The target was a cupin type-2 domain-containing protein from Diphyllobothriidae, and the sequence shown may be only one domain of it.

Target sequence: MWYVCANHKLFQLKCVLKTCPEVFNDEEARAAHSLSQHGIDIQEDVLARIPSLFQGYSCIPYTFNPGMVFGEHSHNVDKKDVVVSGELEFTMYGETVVLKDGDTLVVPKGVRHAAKVVGSRPVEFFDATKN

Starting antibody, heavy and light variable domains, each chain numbered sequentially from its first residue: VH: QVQLQQSGTELMRPGASVKISCKAFGYIEPGDAINWMKQRPGQGLDWIGYIDLRSGETTNNRKFKGKATLTVDRSSSTAYMELSSLTSEDSAVYYCARSPPGGNGMDYWGQGTLVTVSA VL: DIVLTQSPTYLAVSLGQRATISCRASESLRYKVGSFLHWYQQKPGQPPKLLIYRASYLQSGIPARFSGSGSRTDFTLTINPVETDDVATYYCQQNLKTPWTFGSGTKLEIK

The two are predicted to dock like this:
Amino acid sequence: MWYVCANHKLFQLKCVLKTCPEVFNDEEARAAHSLSQHGIDIQEDVLARIPSLFQGYSCIPYTFNPGMVFGEHSHNVDKKDVVVSGELEFTMYGETVVLKDGDTLVVPKGVRHAAKVVGSRPVEFFDATKN
Amino acid sequence: QVQLQQSGTELMRPGASVKISCKAFGYIEPGDAINWMKQRPGQGLDWIGYIDLRSGETTNNRKFKGKATLTVDRSSSTAYMELSSLTSEDSAVYYCARSPPGGNGMDYWGQGTLVTVSA
Amino acid sequence: DIVLTQSPTYLAVSLGQRATISCRASESLRYKVGSFLHWYQQKPGQPPKLLIYRASYLQSGIPARFSGSGSRTDFTLTINPVETDDVATYYCQQNLKTPWTFGSGTKLEIK
Repeated sequence: MWYVCANHKLFQLKCVLKTCPEVFNDEEARAAHSLSQHGIDIQEDVLARIPSLFQGYSCIPYTFNPGMVFGEHSHNVDKKDVVVSGELEFTMYGETVVLKDGDTLVVPKGVRHAAKVVGSRPVEFFDATKN
Repeated sequence: QVQLQQSGTELMRPGASVKISCKAFGYIEPGDAINWMKQRPGQGLDWIGYIDLRSGETTNNRKFKGKATLTVDRSSSTAYMELSSLTSEDSAVYYCARSPPGGNGMDYWGQGTLVTVSA
Repeated sequence: DIVLTQSPTYLAVSLGQRATISCRASESLRYKVGSFLHWYQQKPGQPPKLLIYRASYLQSGIPARFSGSGSRTDFTLTINPVETDDVATYYCQQNLKTPWTFGSGTKLEIK
């Protein structure tokens, strides 16, 4: 599996606070609960975790508008990415997936891949390059 | 690596039009845009607009509506800005600059083109 | 249009000391991941050069003595220590909303 889904449950999403038993049917409800009941902004929590997720990497933020298409290409360095917000359609190894809030992926150097911003929200995302 | 080369100094009369070029060298990525800025002597910078190098789509500052027209020649990776109905207020240095997609500013700039409008 | 107000207009700093330049936006420049505020250096006869993007990220090739901070409406460029090569005019710029706008500039001199 070349990507990690932060919200992998098919039917319900767990509260971001491990000691809270609440579950949700959609990300909007989960985010509203997290903020109102725990004072946790999910996007800020993801941003605060970036240094620990990508130790040894140089991270750069990007905001890509809906409809942006990145045709098939490769890099001469290994990369890790995290989608902070939005929906990013990503194609690699002949497989296409839509990455969402908190999802991460690894792109090995030399591997061909493509991406497209789908949905109506901009994609907020960190691109990390190994030092 | 991207390098932007602008056309040379223009000495113009009022009422004329001038077309300034900005040629991009290096790899052009999808969503790369060329921005244009005006800077009068000893003054700050006014953003004129940008043009997507591949699609030719523009976004323009209304302050320059009817004054500046942005175009692109995709085969030569060259952006153009045409200034019409020149007056002394158009005397300035004009810069082109690349902005990649992603919101991180303008990372490569041309050397500037001086336009002088005098009777 | 988003107005960027820089202060001071002129700044004289001794070699080796800290220079601090402020930029205040007429409305918040924050959207989701961060702020859409960038800093440029311009020396006479030269184009602007990008120093800091997204308020606090150092552009490749720029010395670490340049740093940026701030969020929403209040932003700061810091040069520490100031060197003779830093004599220039500094501009902040926003690209959150079109038209993109620049601050009026801060001219740094060595006293």

Every structure and every binding outcome described here was computed, and none was measured in a laboratory.

When light Y31L was tested, it was predicted to come out ahead of the template. Residue 31 sits in the first CDR loop of the light chain. In the starting antibody, Y31 rested against P122 of the target; in the candidate, L31 lay against target E124 instead. The neighbors shifted too: the backbone of light K32 gained a hydrogen bond to E124, and light V33 gave up L47 but picked up P61 and F126. Leucine is smaller than tyrosine, which may have let this loop settle closer to the target. The mutation was kept, so the template now carried light L31.

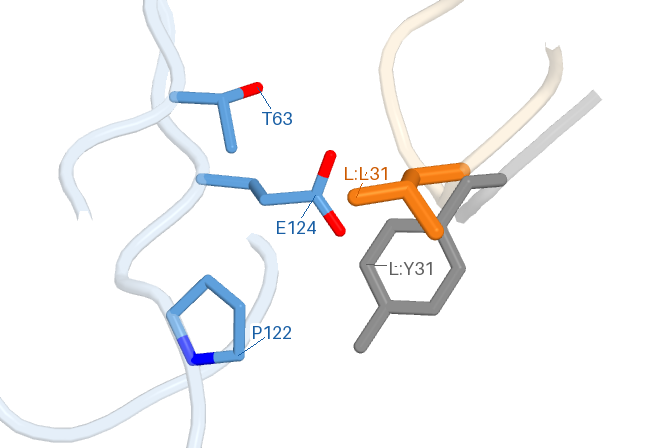
Light Y31L, with the old side chain in gray, the new one in orange and target residues T63, P122 and E124 in blue. Dashes in these pictures mark polar contacts in a single prediction; some don't hold up in repeat predictions, and the text doesn't count them.

It was heavy P101S whose consequences were computed next: predicted binding worsened by a large margin. P101 is in the third CDR loop of the heavy chain, where it pressed against F64 and M68, two hydrophobic target residues. With serine there, the model no longer settled on a reliable placement of the antibody. Serine is small and polar, so it probably made a poor substitute for proline against a greasy surface. The template kept P101.

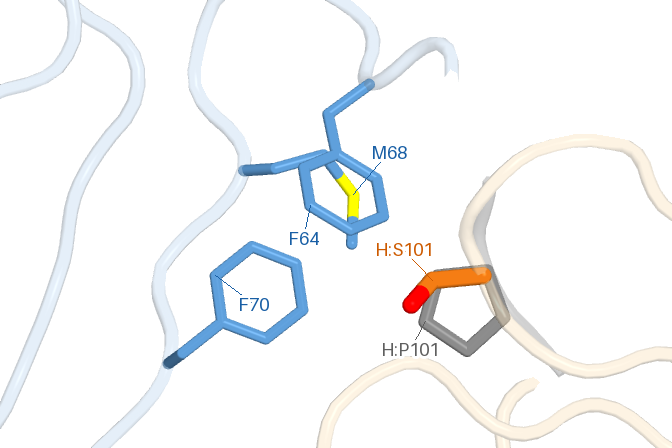
Heavy P101S laid onto the earlier design's pose, near target residues F64, M68 and F70.

The target was next modelled with the light Y53W candidate, which was predicted to associate less readily than the template. Y53 is a framework residue, just ahead of the second light-chain CDR, and it lay against target I60. The tryptophan kept I60 and added P61, so on paper it had more contact, not less. The contacts therefore don't explain the predicted loss. The lesson is a general one: a larger aromatic ring that touches more of the target isn't automatically an improvement. Y53 stayed in the template.

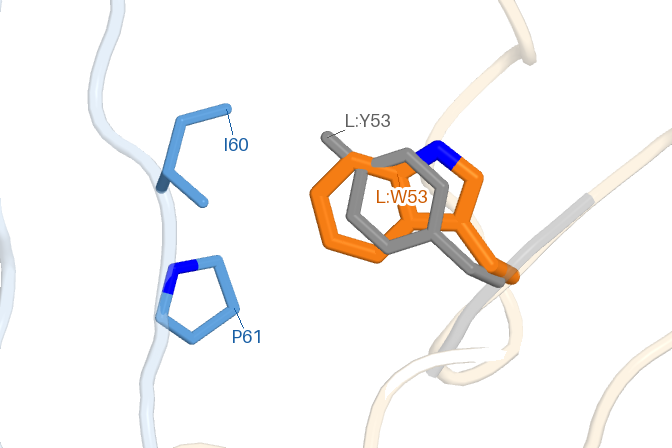
Light Y53W beside target residues I60 and P61.

Adding light L31G to the template was expected to make binding tighter. This mutation returned to the position already changed from tyrosine to leucine. L31 had been leaning on target E124; glycine has no side chain to do that, but its backbone formed a hydrogen bond to target Q43. The smallest residue was thus predicted to do better than leucine, which had itself done better than tyrosine. That order suggests that an uncharged side chain here takes up room without earning it. The template now carried light G31.

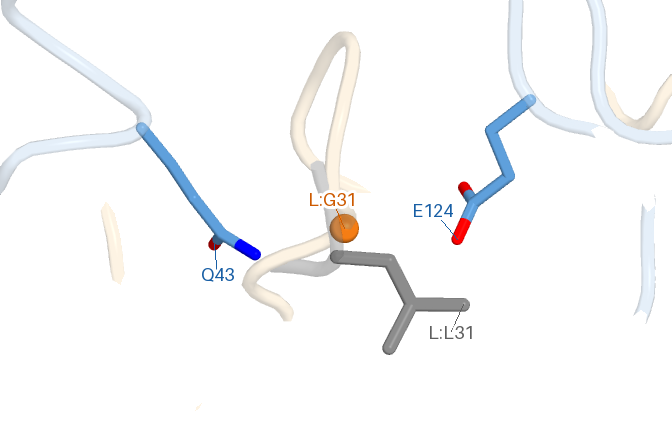
Light L31G, with the old antibody laid onto the new pose, near target residues Q43 and E124.

When light V33I was tested, it was predicted to come out behind the template. V33 sits in the first light-chain CDR and was surrounded by target residues P61, V84, E124, F125 and F126. Isoleucine held all five and also reached L47, while the neighboring light K32 lost its contact with Q43. Isoleucine is only slightly larger than valine and just as hydrophobic, so the likelier problem is size: this part of the interface may already have been full. V33 remained in the template.

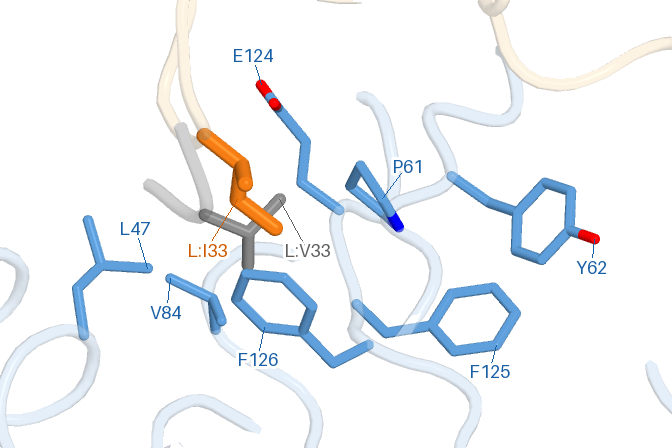
Light V33I among target residues L47, P61, Y62, V84, E124, F125 and F126.

It was light R54E whose consequences were computed next: predicted binding worsened by a large margin. R54, in the second light-chain CDR, lay along target P61 and formed a hydrogen bond to T63. Replacing it with glutamate left the model without a dependable pose. The mutation swapped a long, positively charged side chain for a shorter, negatively charged one, and either the lost reach or the reversed charge could account for the drop. The template kept R54.

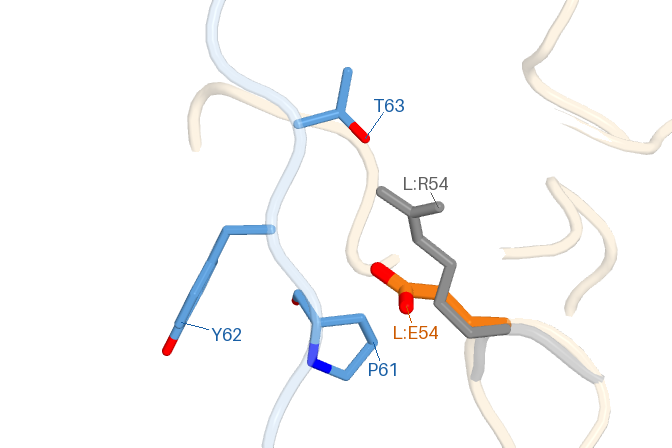
Light R54E laid onto the earlier design's pose, near target residues P61, Y62 and T63.

The target was then modelled with the light G31R candidate, which was predicted to associate about as readily as the template. The glycine's backbone hydrogen bond to Q43 disappeared. In exchange, R31 formed a salt bridge with target E124, and light K32 gained a hydrogen bond to Q43. Arginine is large, but its positive charge suits a glutamate, and that attraction may have offset the cost of its bulk. With no predicted advantage, the mutation wasn't adopted, and G31 stayed in the template.

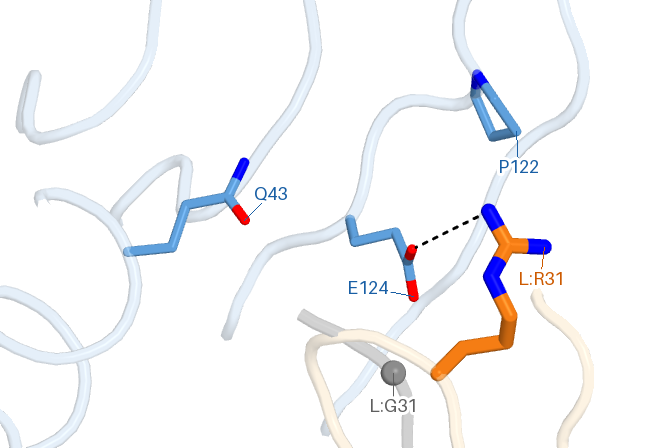
Light G31R near target residues Q43, P122 and E124.

Adding light G34P to the template was expected to make binding weaker. G34 lies in the first light-chain CDR, one residue past V33, and made only slight contact with target L47. Proline touched far more: L47, P61 and F126, all hydrophobic. Yet the prediction fell, so the contacts alone don't account for the result. Proline's extra bulk may have been unwelcome in a space that glycine had left open. The template kept G34.

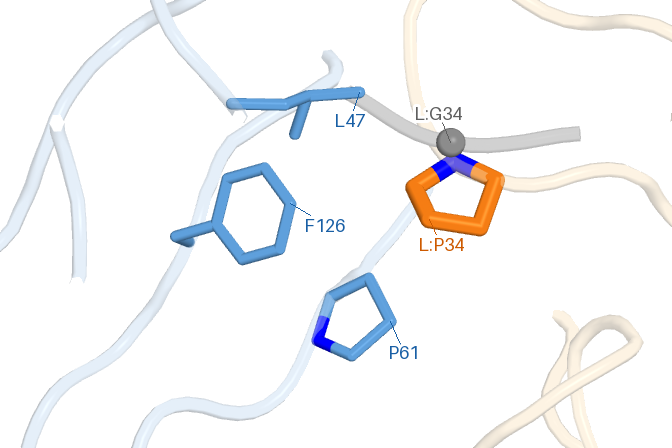
Light G34P near target residues L47, P61 and F126.

When heavy G31Y was tested, it was predicted to come out ahead of the template. Heavy residue 31 sits in the first CDR loop of the heavy chain and shouldn't be confused with light residue 31. The glycine had made only marginal contact with target M68. The tyrosine lay against both M68 and F70, and its side chain formed a hydrogen bond to the backbone of V69. Tyrosine combines an aromatic ring with a polar hydroxyl, which probably suited a site offering both hydrophobic side chains and exposed backbone. The mutation was kept, so the template now carried heavy Y31 along with light G31.

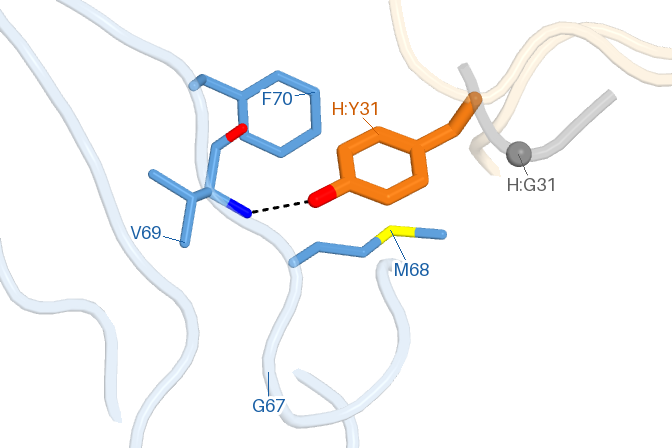
Heavy G31Y near target residues G67, M68, V69 and F70.

It was light R30Q whose consequences were computed next: predicted binding held about level. R30 sits at the outer part of the interface, in the first light-chain CDR. In the starting antibody it had formed a salt bridge with target E44, but in the current template it made only a faint contact with D41. Glutamine made no lasting contact at all. Since the arginine was contributing so little by then, its removal probably had little to cost. R30 stayed in the template.

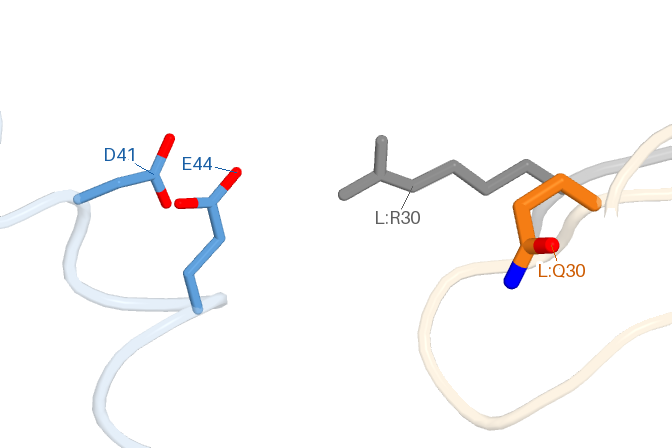
Light R30Q near target residues D41 and E44.

The target was next modelled with the heavy G102P candidate, which was predicted to associate far less readily than the template. G102 neighbors P101 in the third heavy-chain CDR, and its backbone was hydrogen-bonded to the backbone of target T63. With proline in place, the model found no placement it could trust. Proline is bulkier than glycine, and its backbone is less able to hydrogen-bond, so it was probably a poor replacement at a point where the backbone itself made the contact. The template kept G102.

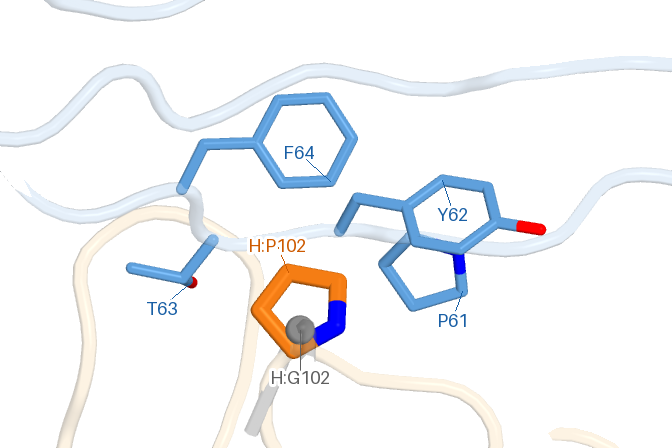
Heavy G102P near target residues P61, Y62, T63 and F64.

Adding light V33I to the template was expected to make binding weaker. The same mutation had been tried before heavy Y31 was present, so this candidate asked whether the new heavy-chain contact changed the answer. It didn't. Isoleucine touched the same five target residues as valine: P61, V84, E124, F125 and F126. The list of contacts shows no loss, but a slightly oversized side chain in a crowded space remains a reasonable inference. V33 stayed in the template.

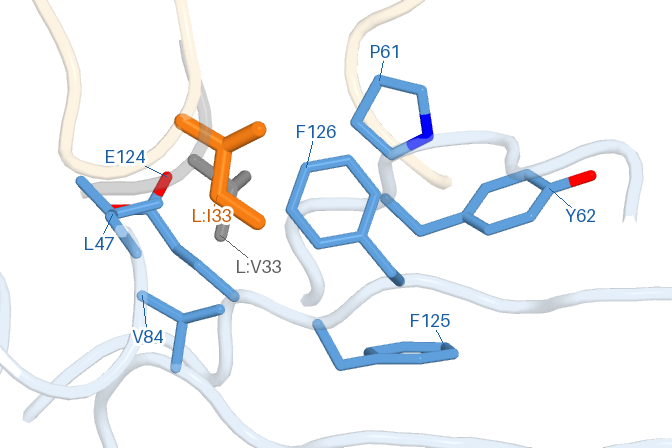
Light V33I, built with heavy Y31 present, among target residues L47, P61, Y62, V84, E124, F125 and F126.

When light Y57N was tested, it was predicted to come out far behind the template. Y57, in the second light-chain CDR, lay against target P61, close to where R54 also made contact. The asparagine candidate gave no reliable pose. Asparagine is smaller, polar and not aromatic, so it probably couldn't replace the broad, partly hydrophobic face that tyrosine offered to proline. The template kept Y57.

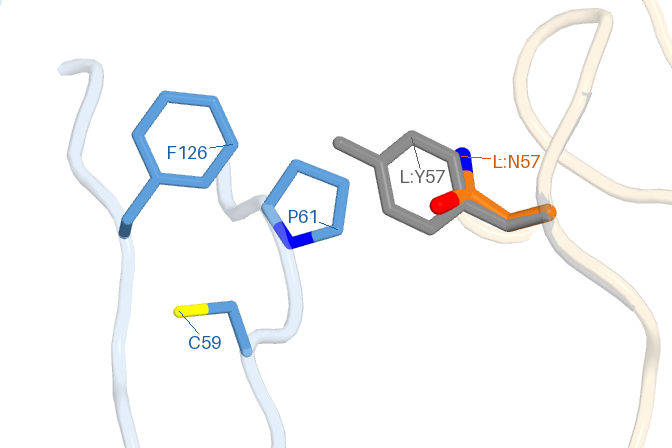
Light Y57N laid onto the earlier design's pose, near target residues C59, P61 and F126.

It was light V33L whose consequences were computed next: predicted binding worsened by a large margin. Leucine kept every target residue that valine had touched, but the damage appeared around it. The backbone of light K32 lost its hydrogen bond to E124, and light R54 no longer rested against P61. As with isoleucine, the added size is the likely cause, here apparently pushing neighboring contacts out of place. V33 remained in the template.

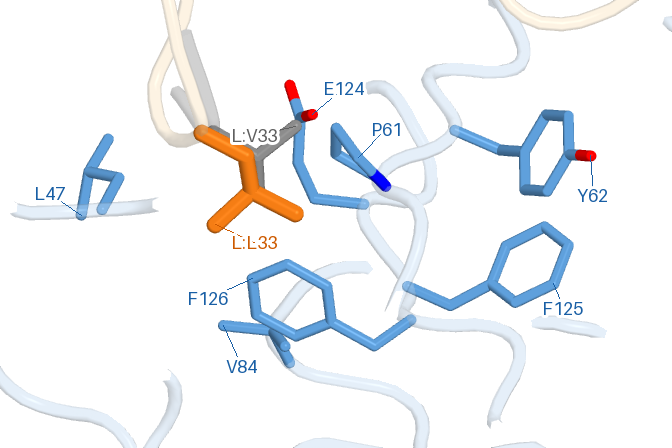
Light V33L, with the old antibody laid onto the new pose, among target residues L47, P61, Y62, V84, E124, F125 and F126.

The target was then modelled with the light R30W candidate, which was predicted to associate about as readily as the template. Tryptophan, like glutamine before it, made no stable contact with the target, and the arginine it replaced had only grazed D41. A large aromatic side chain probably gains little where it has nothing to rest against. R30 stayed in the template.

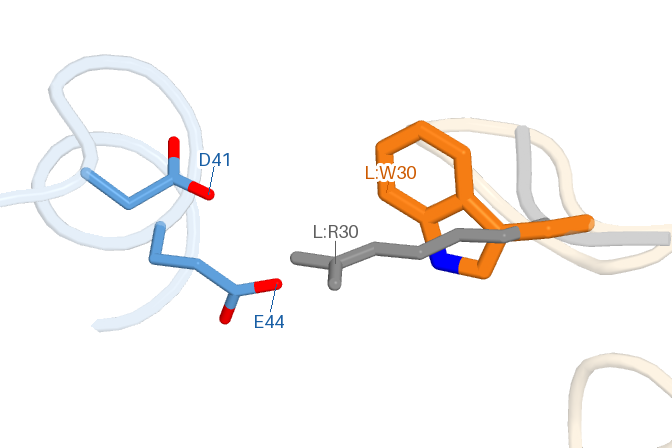
Light R30W near target residues D41 and E44.

Adding light K32T to the template was expected to make binding much weaker. K32, in the first light-chain CDR, lay against target Q43, S85 and E124, and its backbone was hydrogen-bonded to E124. With threonine, the model lost its dependable pose. Threonine is shorter and uncharged, so it probably could neither span those residues nor complement the negative charge of E124. The template kept K32.

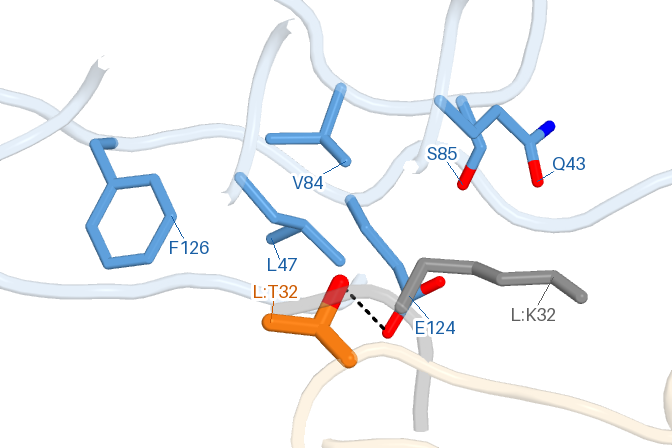
Light K32T near target residues Q43, L47, V84, S85, E124 and F126.

The best design overall was therefore the template carrying heavy G31Y and light Y31G, the latter reached by way of leucine. It was predicted to bind far better than the starting antibody.

Final antibody, heavy and light variable domains: VH: QVQLQQSGTELMRPGASVKISCKAFGYIEPYDAINWMKQRPGQGLDWIGYIDLRSGETTNNRKFKGKATLTVDRSSSTAYMELSSLTSEDSAVYYCARSPPGGNGMDYWGQGTLVTVSA VL: DIVLTQSPTYLAVSLGQRATISCRASESLRGKVGSFLHWYQQKPGQPPKLLIYRASYLQSGIPARFSGSGSRTDFTLTINPVETDDVATYYCQQNLKTPWTFGSGTKLEIK

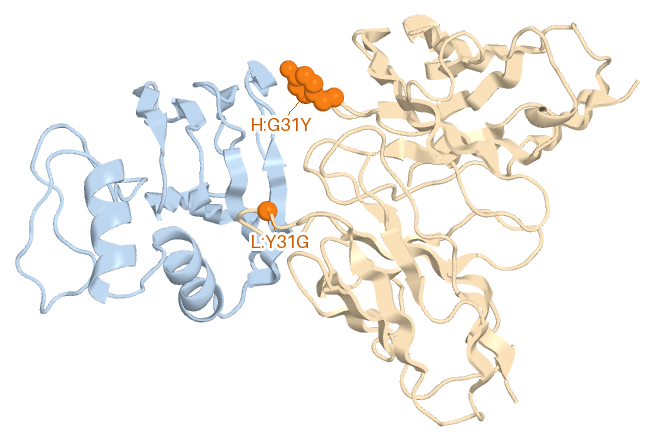
The whole final complex, with the target in pale blue, the antibody in pale orange and the side chains that differ from the start as orange spheres.

Taken together, the predictions favored a binder that meets this target with a few well-matched side chains and leaves room around them. On the heavy chain, they favored tyrosine at 31, against M68 and F70 and the backbone of V69; proline at 101, against F64 and M68; and glycine at 102, where the backbone pairs with T63. Heavy N104, whose side chain hydrogen-bonds to the backbone of P61, was also part of the modelled interface but was never varied.

On the light chain, they favored a long, positively charged residue at 32 and at 54, tyrosine at 53 and 57 around P61, and compact valine at 33. F36, against T63, was left untested. Position 31 was predicted to do best with glycine or, about equally, with arginine facing E124, while position 30 tolerated quite different side chains. What the predictions warned against was extra bulk at light 33 and 34, even when it added contacts, a negative charge at light 54, and small polar replacements at heavy 101 and light 57.